How does a small protein grip a helix made mostly of leucine and alanine, whose side chains cannot form hydrogen bonds, while also suiting the charged surface beside it? That is the problem this site on cytochrome c-551, from Pseudomonadota, poses for a three-helix minibinder. Nothing here has been made or assayed, so all structures and binding effects are predictions.

Target: MRHVLKGLATAAALMLSAAAQAGNPAPDEAGAMALLKESKCLTCHSVDKKKDGPAYIEVAKKYRGKADAEAKLTLWVSKKHTVEIDGEEEEHGMVKTRDAGRISNLVRWILSH

Starting binder: SPKEEAEEFKKEFDKMVENPPSSISSEEFTQAASDTFMKEFDKFIEELKKLPPEEAKEVMEIMDDFVFKMSLIMNLLGLNEGREEFLAKWRALQ

Co-folded model of the target and the binder:
């Protein structure tokens, strides 16, 4: 088992290196807002103002000009994380869907700012 | 044990997710990476089939998140046929 998992890890790294710039439909804002609501992201985020989390404008600025932005943010929102809010560790939520198209649409919408 | 090996793999993969390797933008590289990934995944599936059912189930539970995340990457890369085949192979183990 270990040998095949090592090969699989190497191959997964190659896939991550292929970083997606494919799939450039204009983001659907209504679809993005629906997923944000379903996932309760707006409790901590807004487009233009920092709340407990950064504004989406600042998130977009962080990734601007990076070829792997979509892949990184797609993977980020699809996993629970521990983040620090006001000096305390908090669990960061993840999107409440496994639909790849909905996830990529939200990511493109975030990065469009 | 196979479970422990899968847990080590997931830990390594989760690190790559937090700190992805530098991107390479090329259709030729993307296709080669996809072909290599599918070959390695087929090898993993064959090894999984050799395990007792209880051990295979434990490994599959650990690896389900990896499969989900790789399907997201395939979608971003525009590899829809490959993505469908990949997911079909995983579901067939159910």
């Amino acid at each position: 088992m270990r040998h095949v998992l090592k090969g699989l890890a190497t191959a997964a790294a190659l896939m991550l290196s292929a970083a997606a710039q494919a799939g450039n439909p204009a983001p659907d804002e209504a679809g993005a807002m629906a997923l944000l609501k379903e996932s309760k992201c707006l409790t901590c985020h807004s487009v233009d103002k920092k709340k407990d989390g950064p504004a989406y404008i600042e998130v977009a600025k962080k990734y601007r000009g990076k070829a792997d932005a979509e892949a990184k943010l797609t993977l980020w929102v699809s996993k629970k994380h521990t983040v620090e809010i006001d000096g305390e560790e908090e669990e960061h939520g993840m999107v409440k869907t496994r639909d790849a198209g909905r996830i990529s649409n939200l990511v493109r919408w975030i990065l469009s700012h | 044990s196979p479970k422990e090996e899968a847990e080590e793999f997931k830990k390594e993969f989760d690190k790559m997710v937090e700190n992805p390797p530098s991107s390479i933008s090329s259709e030729e590289f993307t296709q080669a990476a996809s072909d290599t990934f599918m070959k390695e995944f087929d090898k993993f599936i064959e090894e999984l089939k050799k395990l007792p059912p209880e051990e295979a189930k434990e490994v599959m539970e650990i690896m389900d998140d990896f499969v989900f995340k790789m399907s997201l990457i395939m979608n971003l890369l525009g590899l829809n046929e490959g993505r469908e085949e990949f997911l079909a192979k995983w579901r067939a183990l159910q």

Each round applies swaps to the baseline, the best binder so far.

What comes of asparagine in place of Phe9 (first helix), valine in place of Leu72 (third helix) and phenylalanine in place of Leu79 (a loop)?

Prediction: Affinity is lower, with no reliable docking. In the baseline, Phe9 rests on target Leu5, Leu8 and Ala9, and Leu72 on target Thr74, Ala100 and Ile103. Polar or shorter replacements may cover these patches poorly.

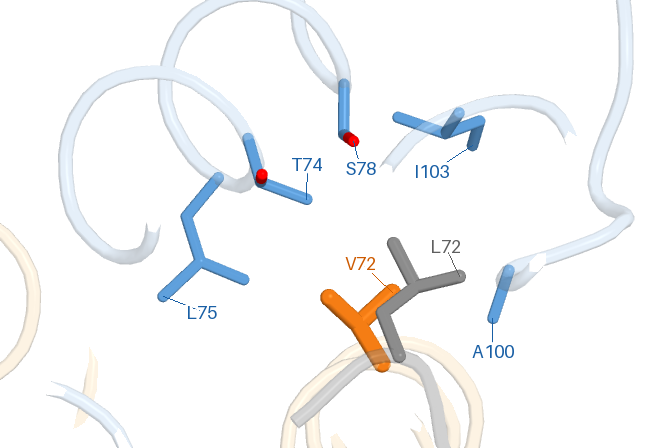
Valine (orange) in place of Leu72 (gray), near target Thr74, Ala100 and Ile103 (blue). Each close-up shows one of several predicted models, with close polar atoms joined by dashes; the description keeps to bonds found in a majority of the models.

How about glutamine in place of Glu18 (first helix) and leucine in place of Phe66 (third)?

Prediction: Again affinity is lower and the placement uncertain. Glutamine lacks the charge for Glu18's salt bridge to target Lys79, and leucine offers less surface to target Leu8 and Ala12. Either could matter.

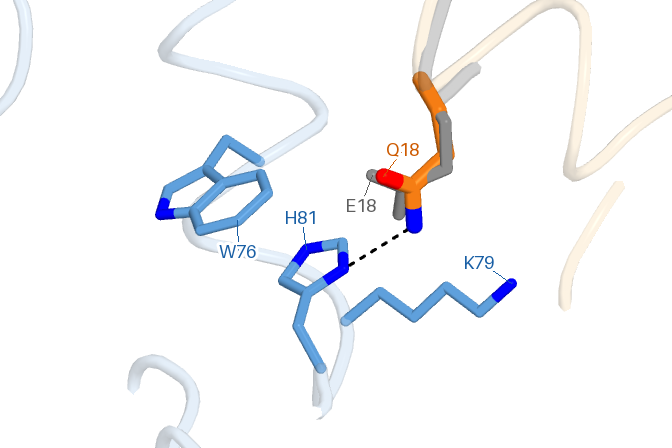
Glutamine in place of Glu18, near target Trp76, Lys79 and His81.

What if the third helix takes glutamine in place of both Lys69 and Leu77?

Prediction: Affinity is higher, and both swaps enter the baseline. Gln69 keeps lysine's contact with target Leu75 and adds hydrogen bonds to its backbone and to target Ser78. Gln77 trades packing on target Ala18 and Ala19 for hydrogen bonds to the backbone of target Met15 and Ala18. Even a greasy helix offers polar backbone atoms, which may explain the gain.

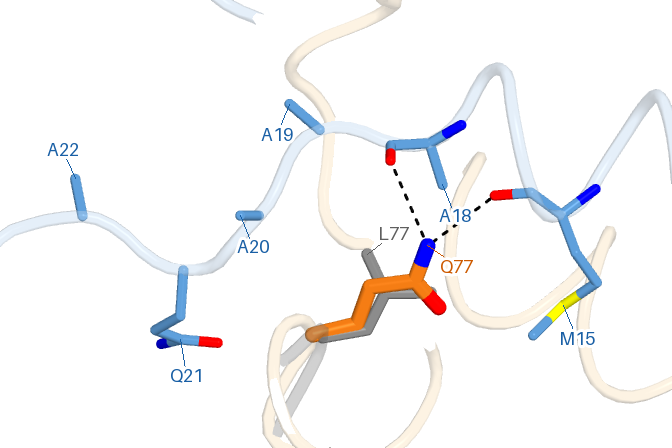
Glutamine in place of Leu77, near target Met15, Ala18 and Ala19.

How does the first helix fare with glutamate in place of Asp14 and arginine in place of Val17?

Prediction: Affinity is lower. Glu14 preserves the salt bridge to target Lys79. Arg17 touches target Leu75 as valine does, but brings positive charge close to that lysine, so repulsion is a plausible cause.

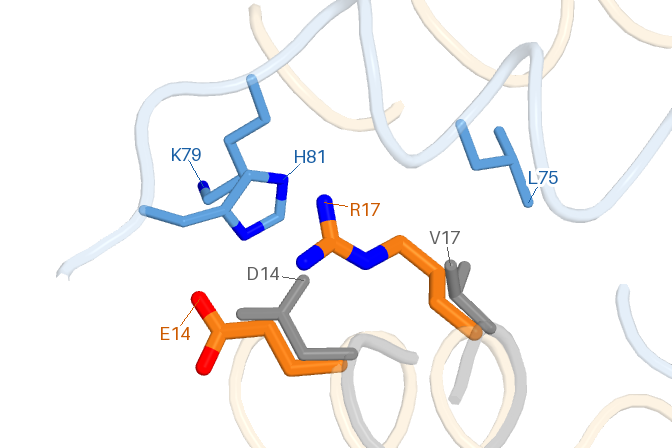
Arginine in place of Val17 and glutamate in place of Asp14, near target Leu75 and Lys79.

And glutamate in place of Asp14 with leucine in place of Asn75, on the third helix?

Prediction: This pair also gives lower affinity. Glu14 now touches target Lys79 without a salt bridge. Leucine stays against target Ala100 but cannot make asparagine's hydrogen bond to target Ser104. Both polar losses are suspects.

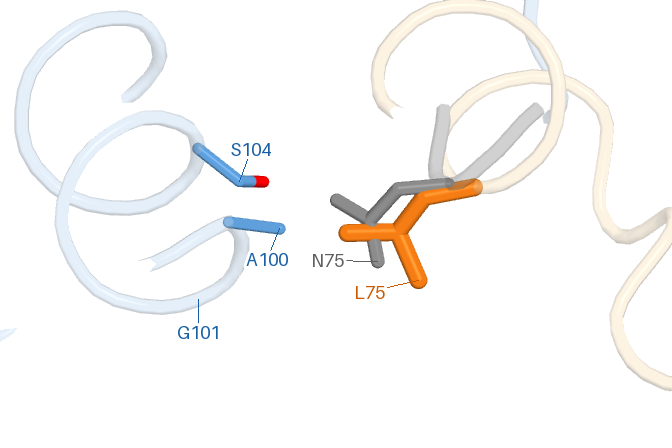
Leucine in place of Asn75, near target Ala100 and Ser104.

What about histidine in place of Asn75, with isoleucine in place of Pro20 in the first loop?

Prediction: Higher affinity results, and both swaps are kept. Histidine retains the bond to target Ser104 and adds one to the backbone of target Ala100, while Ile20 meets target Lys72 as proline does. The added bond is a likely contributor, though neither swap is tried alone.

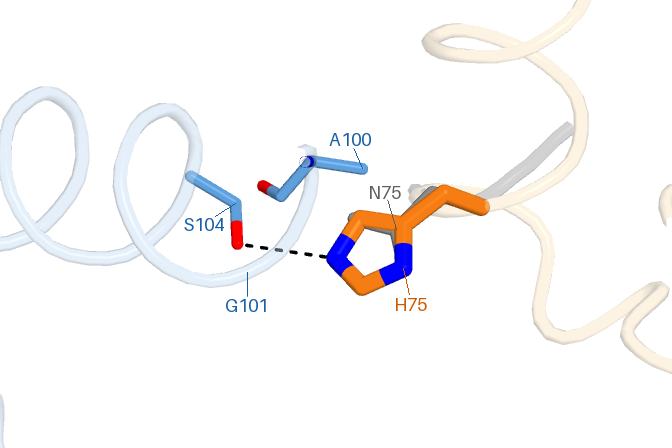
Histidine in place of Asn75, near target Ala100 and Ser104.

What follows from serine in place of Phe9, alanine in place of Ser34 (second helix) and leucine in place of Gln69?

Prediction: Affinity is far lower. Ser9 reaches target Leu5 but loses Leu8 and Ala9, and Leu69 gains packing but forfeits the bond to target Leu75's backbone. Position 34 only grazes the target either way, so the other swaps seem likelier causes.

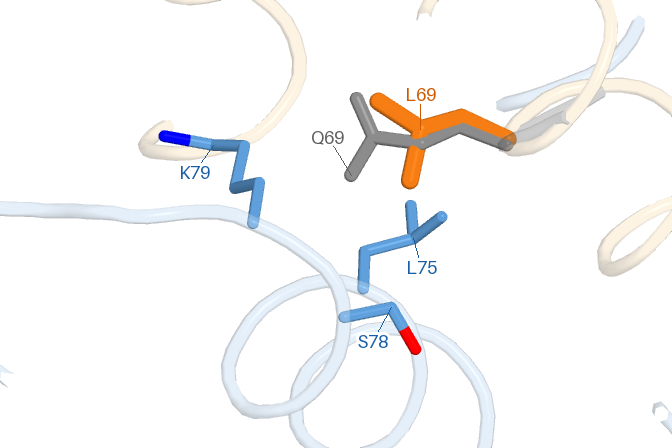
Leucine in place of Gln69, near target Leu75, Ser78 and Lys79.

Suppose glycine goes in place of Leu72, and phenylalanine in place of Leu79?

Prediction: Affinity is much lower, and no dependable complex emerges. Glycine has no side chain to lay against target Thr74, Ala100 and Ile103, and it tends to loosen helices. Phenylalanine at 79 accompanies both swaps at 72, however, so it may share the blame.

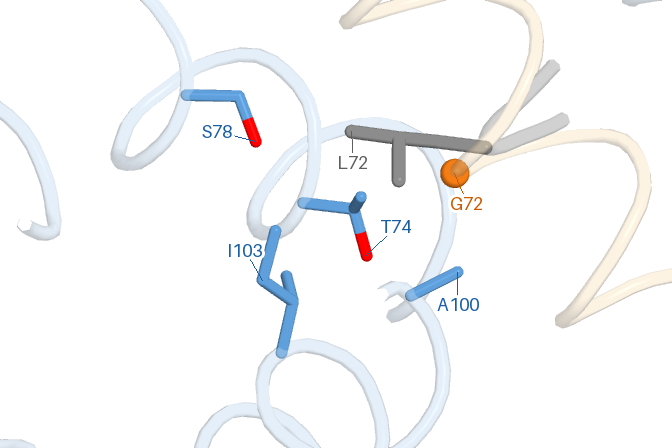
Glycine in place of Leu72, near target Thr74, Ala100 and Ile103.

What happens with histidine in place of Leu51, in the second loop, and isoleucine in place of Phe68, on the third helix?

Prediction: Far lower affinity follows. His51 still touches target Met1. The Phe68 ring spans target Ser78, Arg98 and Ile103, whereas isoleucine reaches only the arginine. Binder Ile24 also loses its backbone bonds to target Ser17 and Ala19.

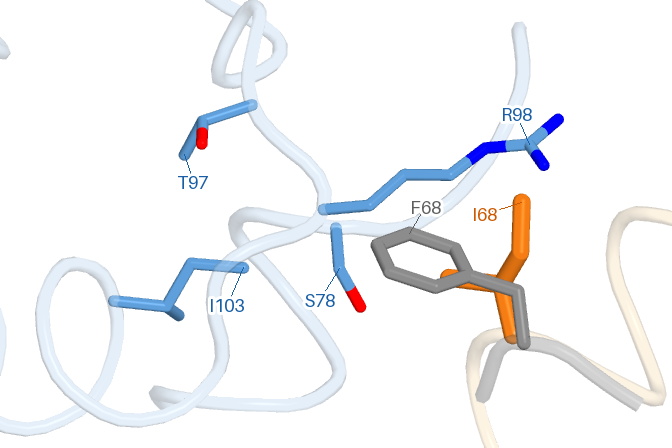
Isoleucine in place of Phe68, near target Ser78, Arg98 and Ile103.

And with glutamate in place of Leu51 and methionine in place of Phe68?

Prediction: Affinity is again far lower. Glu51 stays on target Met1, but methionine, despite its length, also misses target Ser78 and Ile103. The ring's breadth may be what counts.

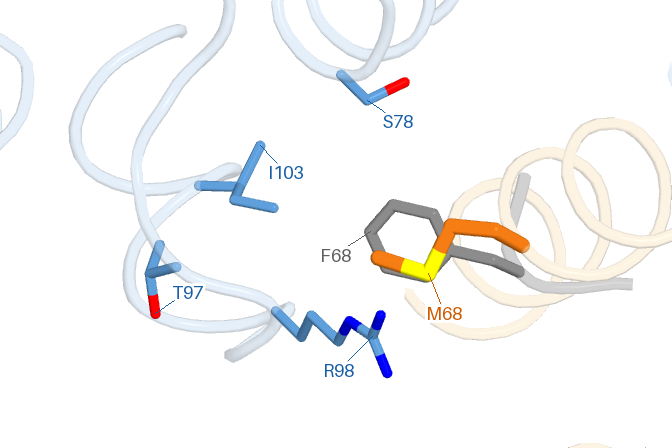
Methionine in place of Phe68, near target Ser78, Arg98 and Ile103.

What of phenylalanine in place of both Glu5 and Glu18, on the first helix, plus methionine in place of Phe68?

Prediction: The set yields much lower affinity. Phe5 adds contact with target Met1 but loses a hydrogen bond to target Arg2's backbone, while Phe18 finds target Trp76 and His81. Met68 falls short as before. Losing Phe68 is common to these three setbacks, which implicates it without isolating it.

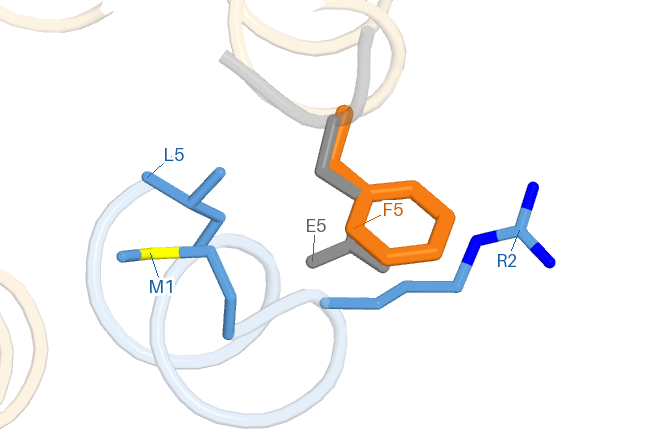
Phenylalanine in place of Glu5, near target Met1, Arg2 and Leu5.

How do aspartate in place of Ser22 (first loop) and glutamine in place of Thr30 (second helix) fare?

Prediction: Affinity is essentially unchanged, and the baseline stands. Serine scarcely meets the target, whereas Asp22 touches target Lys66 and bonds to Ala67's backbone, but approaches the like-charged Asp68. These effects may cancel. At 30, a hydrogen bond replaces packing on target Ala18.

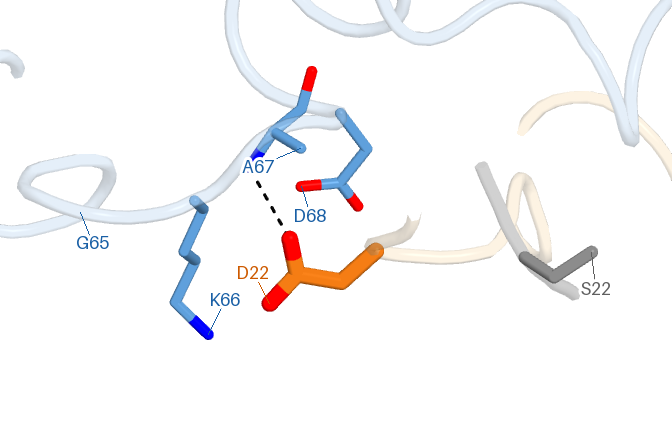
Aspartate in place of Ser22, with the old binder overlaid on the new pose, near target Lys66, Ala67 and Asp68.

What about leucine in place of Pro21 (first loop), valine in place of Glu40 (second helix) and phenylalanine in place of Gln69?

Prediction: Affinity is far lower, with no trustworthy pose. Pro21 has little contact to lose, but valine is shorter than Glu40, which lies along target Gly7, Leu8 and Ala11, and phenylalanine cannot supply Gln69's hydrogen bond. The cause remains unresolved.

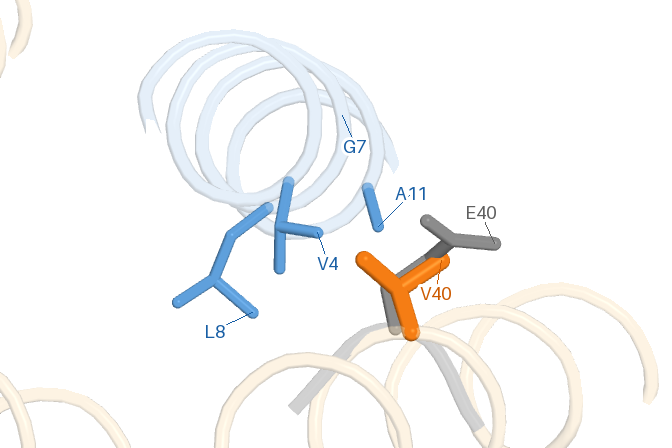
Valine in place of Glu40, near target Gly7, Leu8 and Ala11.

What comes of glutamate in place of Lys10 (first helix), glycine in place of Ser23 (first loop) and alanine in place of Leu76 (third helix)?

Prediction: Much lower affinity results. Position 10 sheds a like-charge approach to target Lys79, and 23 stays marginal. Ala76 keeps target Glu70 but loses Ala71, Thr74 and a backbone bond to Gln21, and neighbouring binder His75 loses its hydrogen bonds. The shortening at 76 probably dominates.

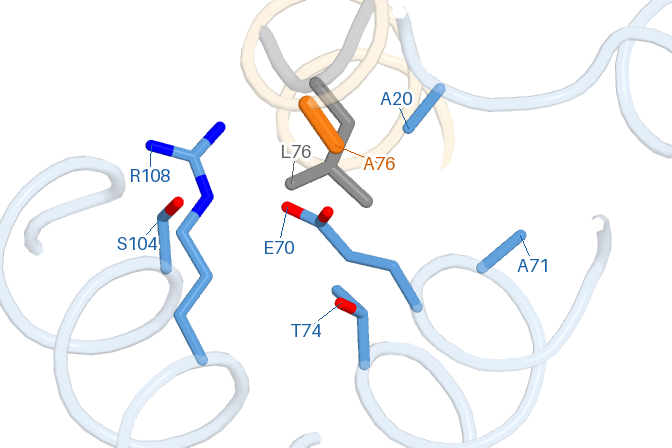
Alanine in place of Leu76, near target Glu70, Ala71 and Thr74.

Suppose leucine goes in place of Phe9, with aspartate in place of Ser22 and proline in place of Ser25 in the first loop?

Prediction: Affinity is higher, and all three join the baseline. Leu9 preserves phenylalanine's contacts with target Leu5, Leu8 and Ala9, and Asp22 repeats its earlier interactions. Pro25 settles on target Ala18, where serine only brushes Ala19. The loop exchanges Ile24's backbone bonds for new packing, which may help, but no single swap can be credited.

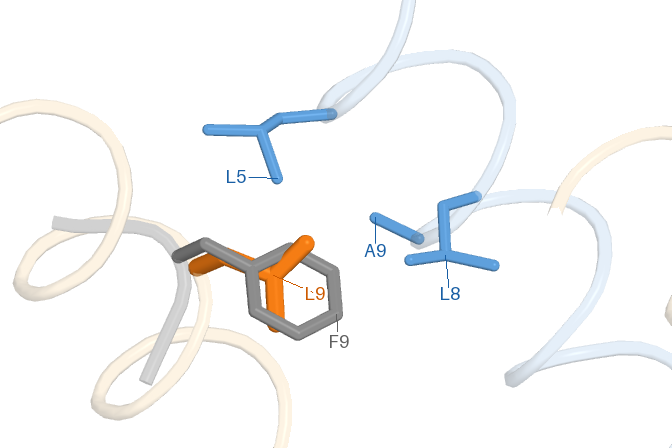
Leucine in place of Phe9, near target Leu5, Leu8 and Ala9.

What happens with serine in place of Leu48 (second helix), threonine in place of Ile73 and tyrosine in place of Leu76 (both third helix)?

Prediction: Affinity is far lower. Tyr76 broadens leucine's footprint to target Ala20 and Leu75, but Ser48 nearly lets go of target Met1, and Thr73 gives up target Leu16, Ala19 and Leu75 for Met15. The lost hydrophobic packing may outweigh anything tyrosine adds.

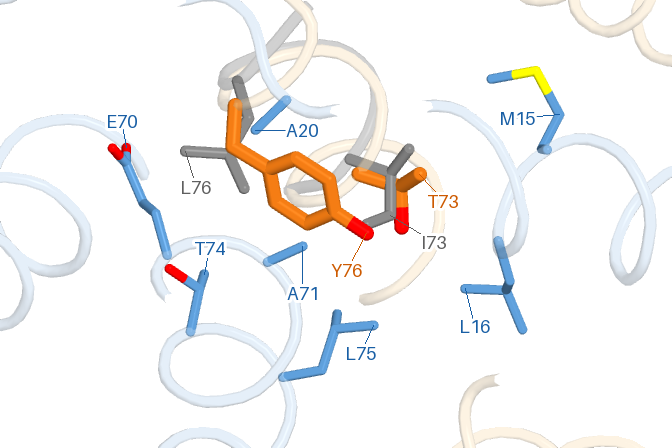
Tyrosine in place of Leu76 and threonine in place of Ile73, near target Met15, Leu16, Thr74 and Leu75.

The best design carries Leu9, Ile20, Asp22, Pro25, Gln69, His75 and Gln77. Its interface is confidently modelled, and its predicted affinity is far higher than the starting binder's.

Final binder: SPKEEAEELKKEFDKMVENIPDSIPSEEFTQAASDTFMKEFDKFIEELKKLPPEEAKEVMEIMDDFVFQMSLIMHLQGLNEGREEFLAKWRALQ

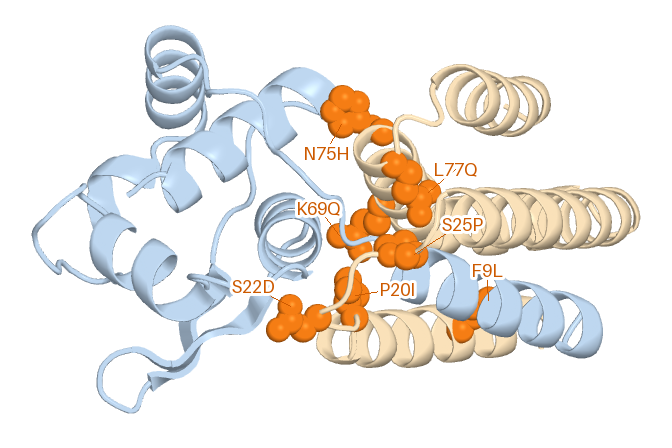
The final complex, target pale blue and binder pale orange, with changed side chains as orange spheres.

So what does this target want? Since the swaps come in groups, these preferences are inferences. The predictions favor a hydrophobic cradle for its first helix: leucine or phenylalanine at binder position 9, Phe66 and Ile73, alongside the untested Phe13, Phe37 and Phe44. Against the neighbouring target surface, they favor an aromatic ring at 68 and leucine at 72 and 76. At 69, 75 and 77 they favor polar side chains that bond to the target's backbone, namely glutamine, histidine and glutamine.

They argue against shrinking the hydrophobic anchors or making them polar, putting greasy side chains at 69 or 75, and setting positive charge at 17 beside target Lys79, which pairs with binder Asp14.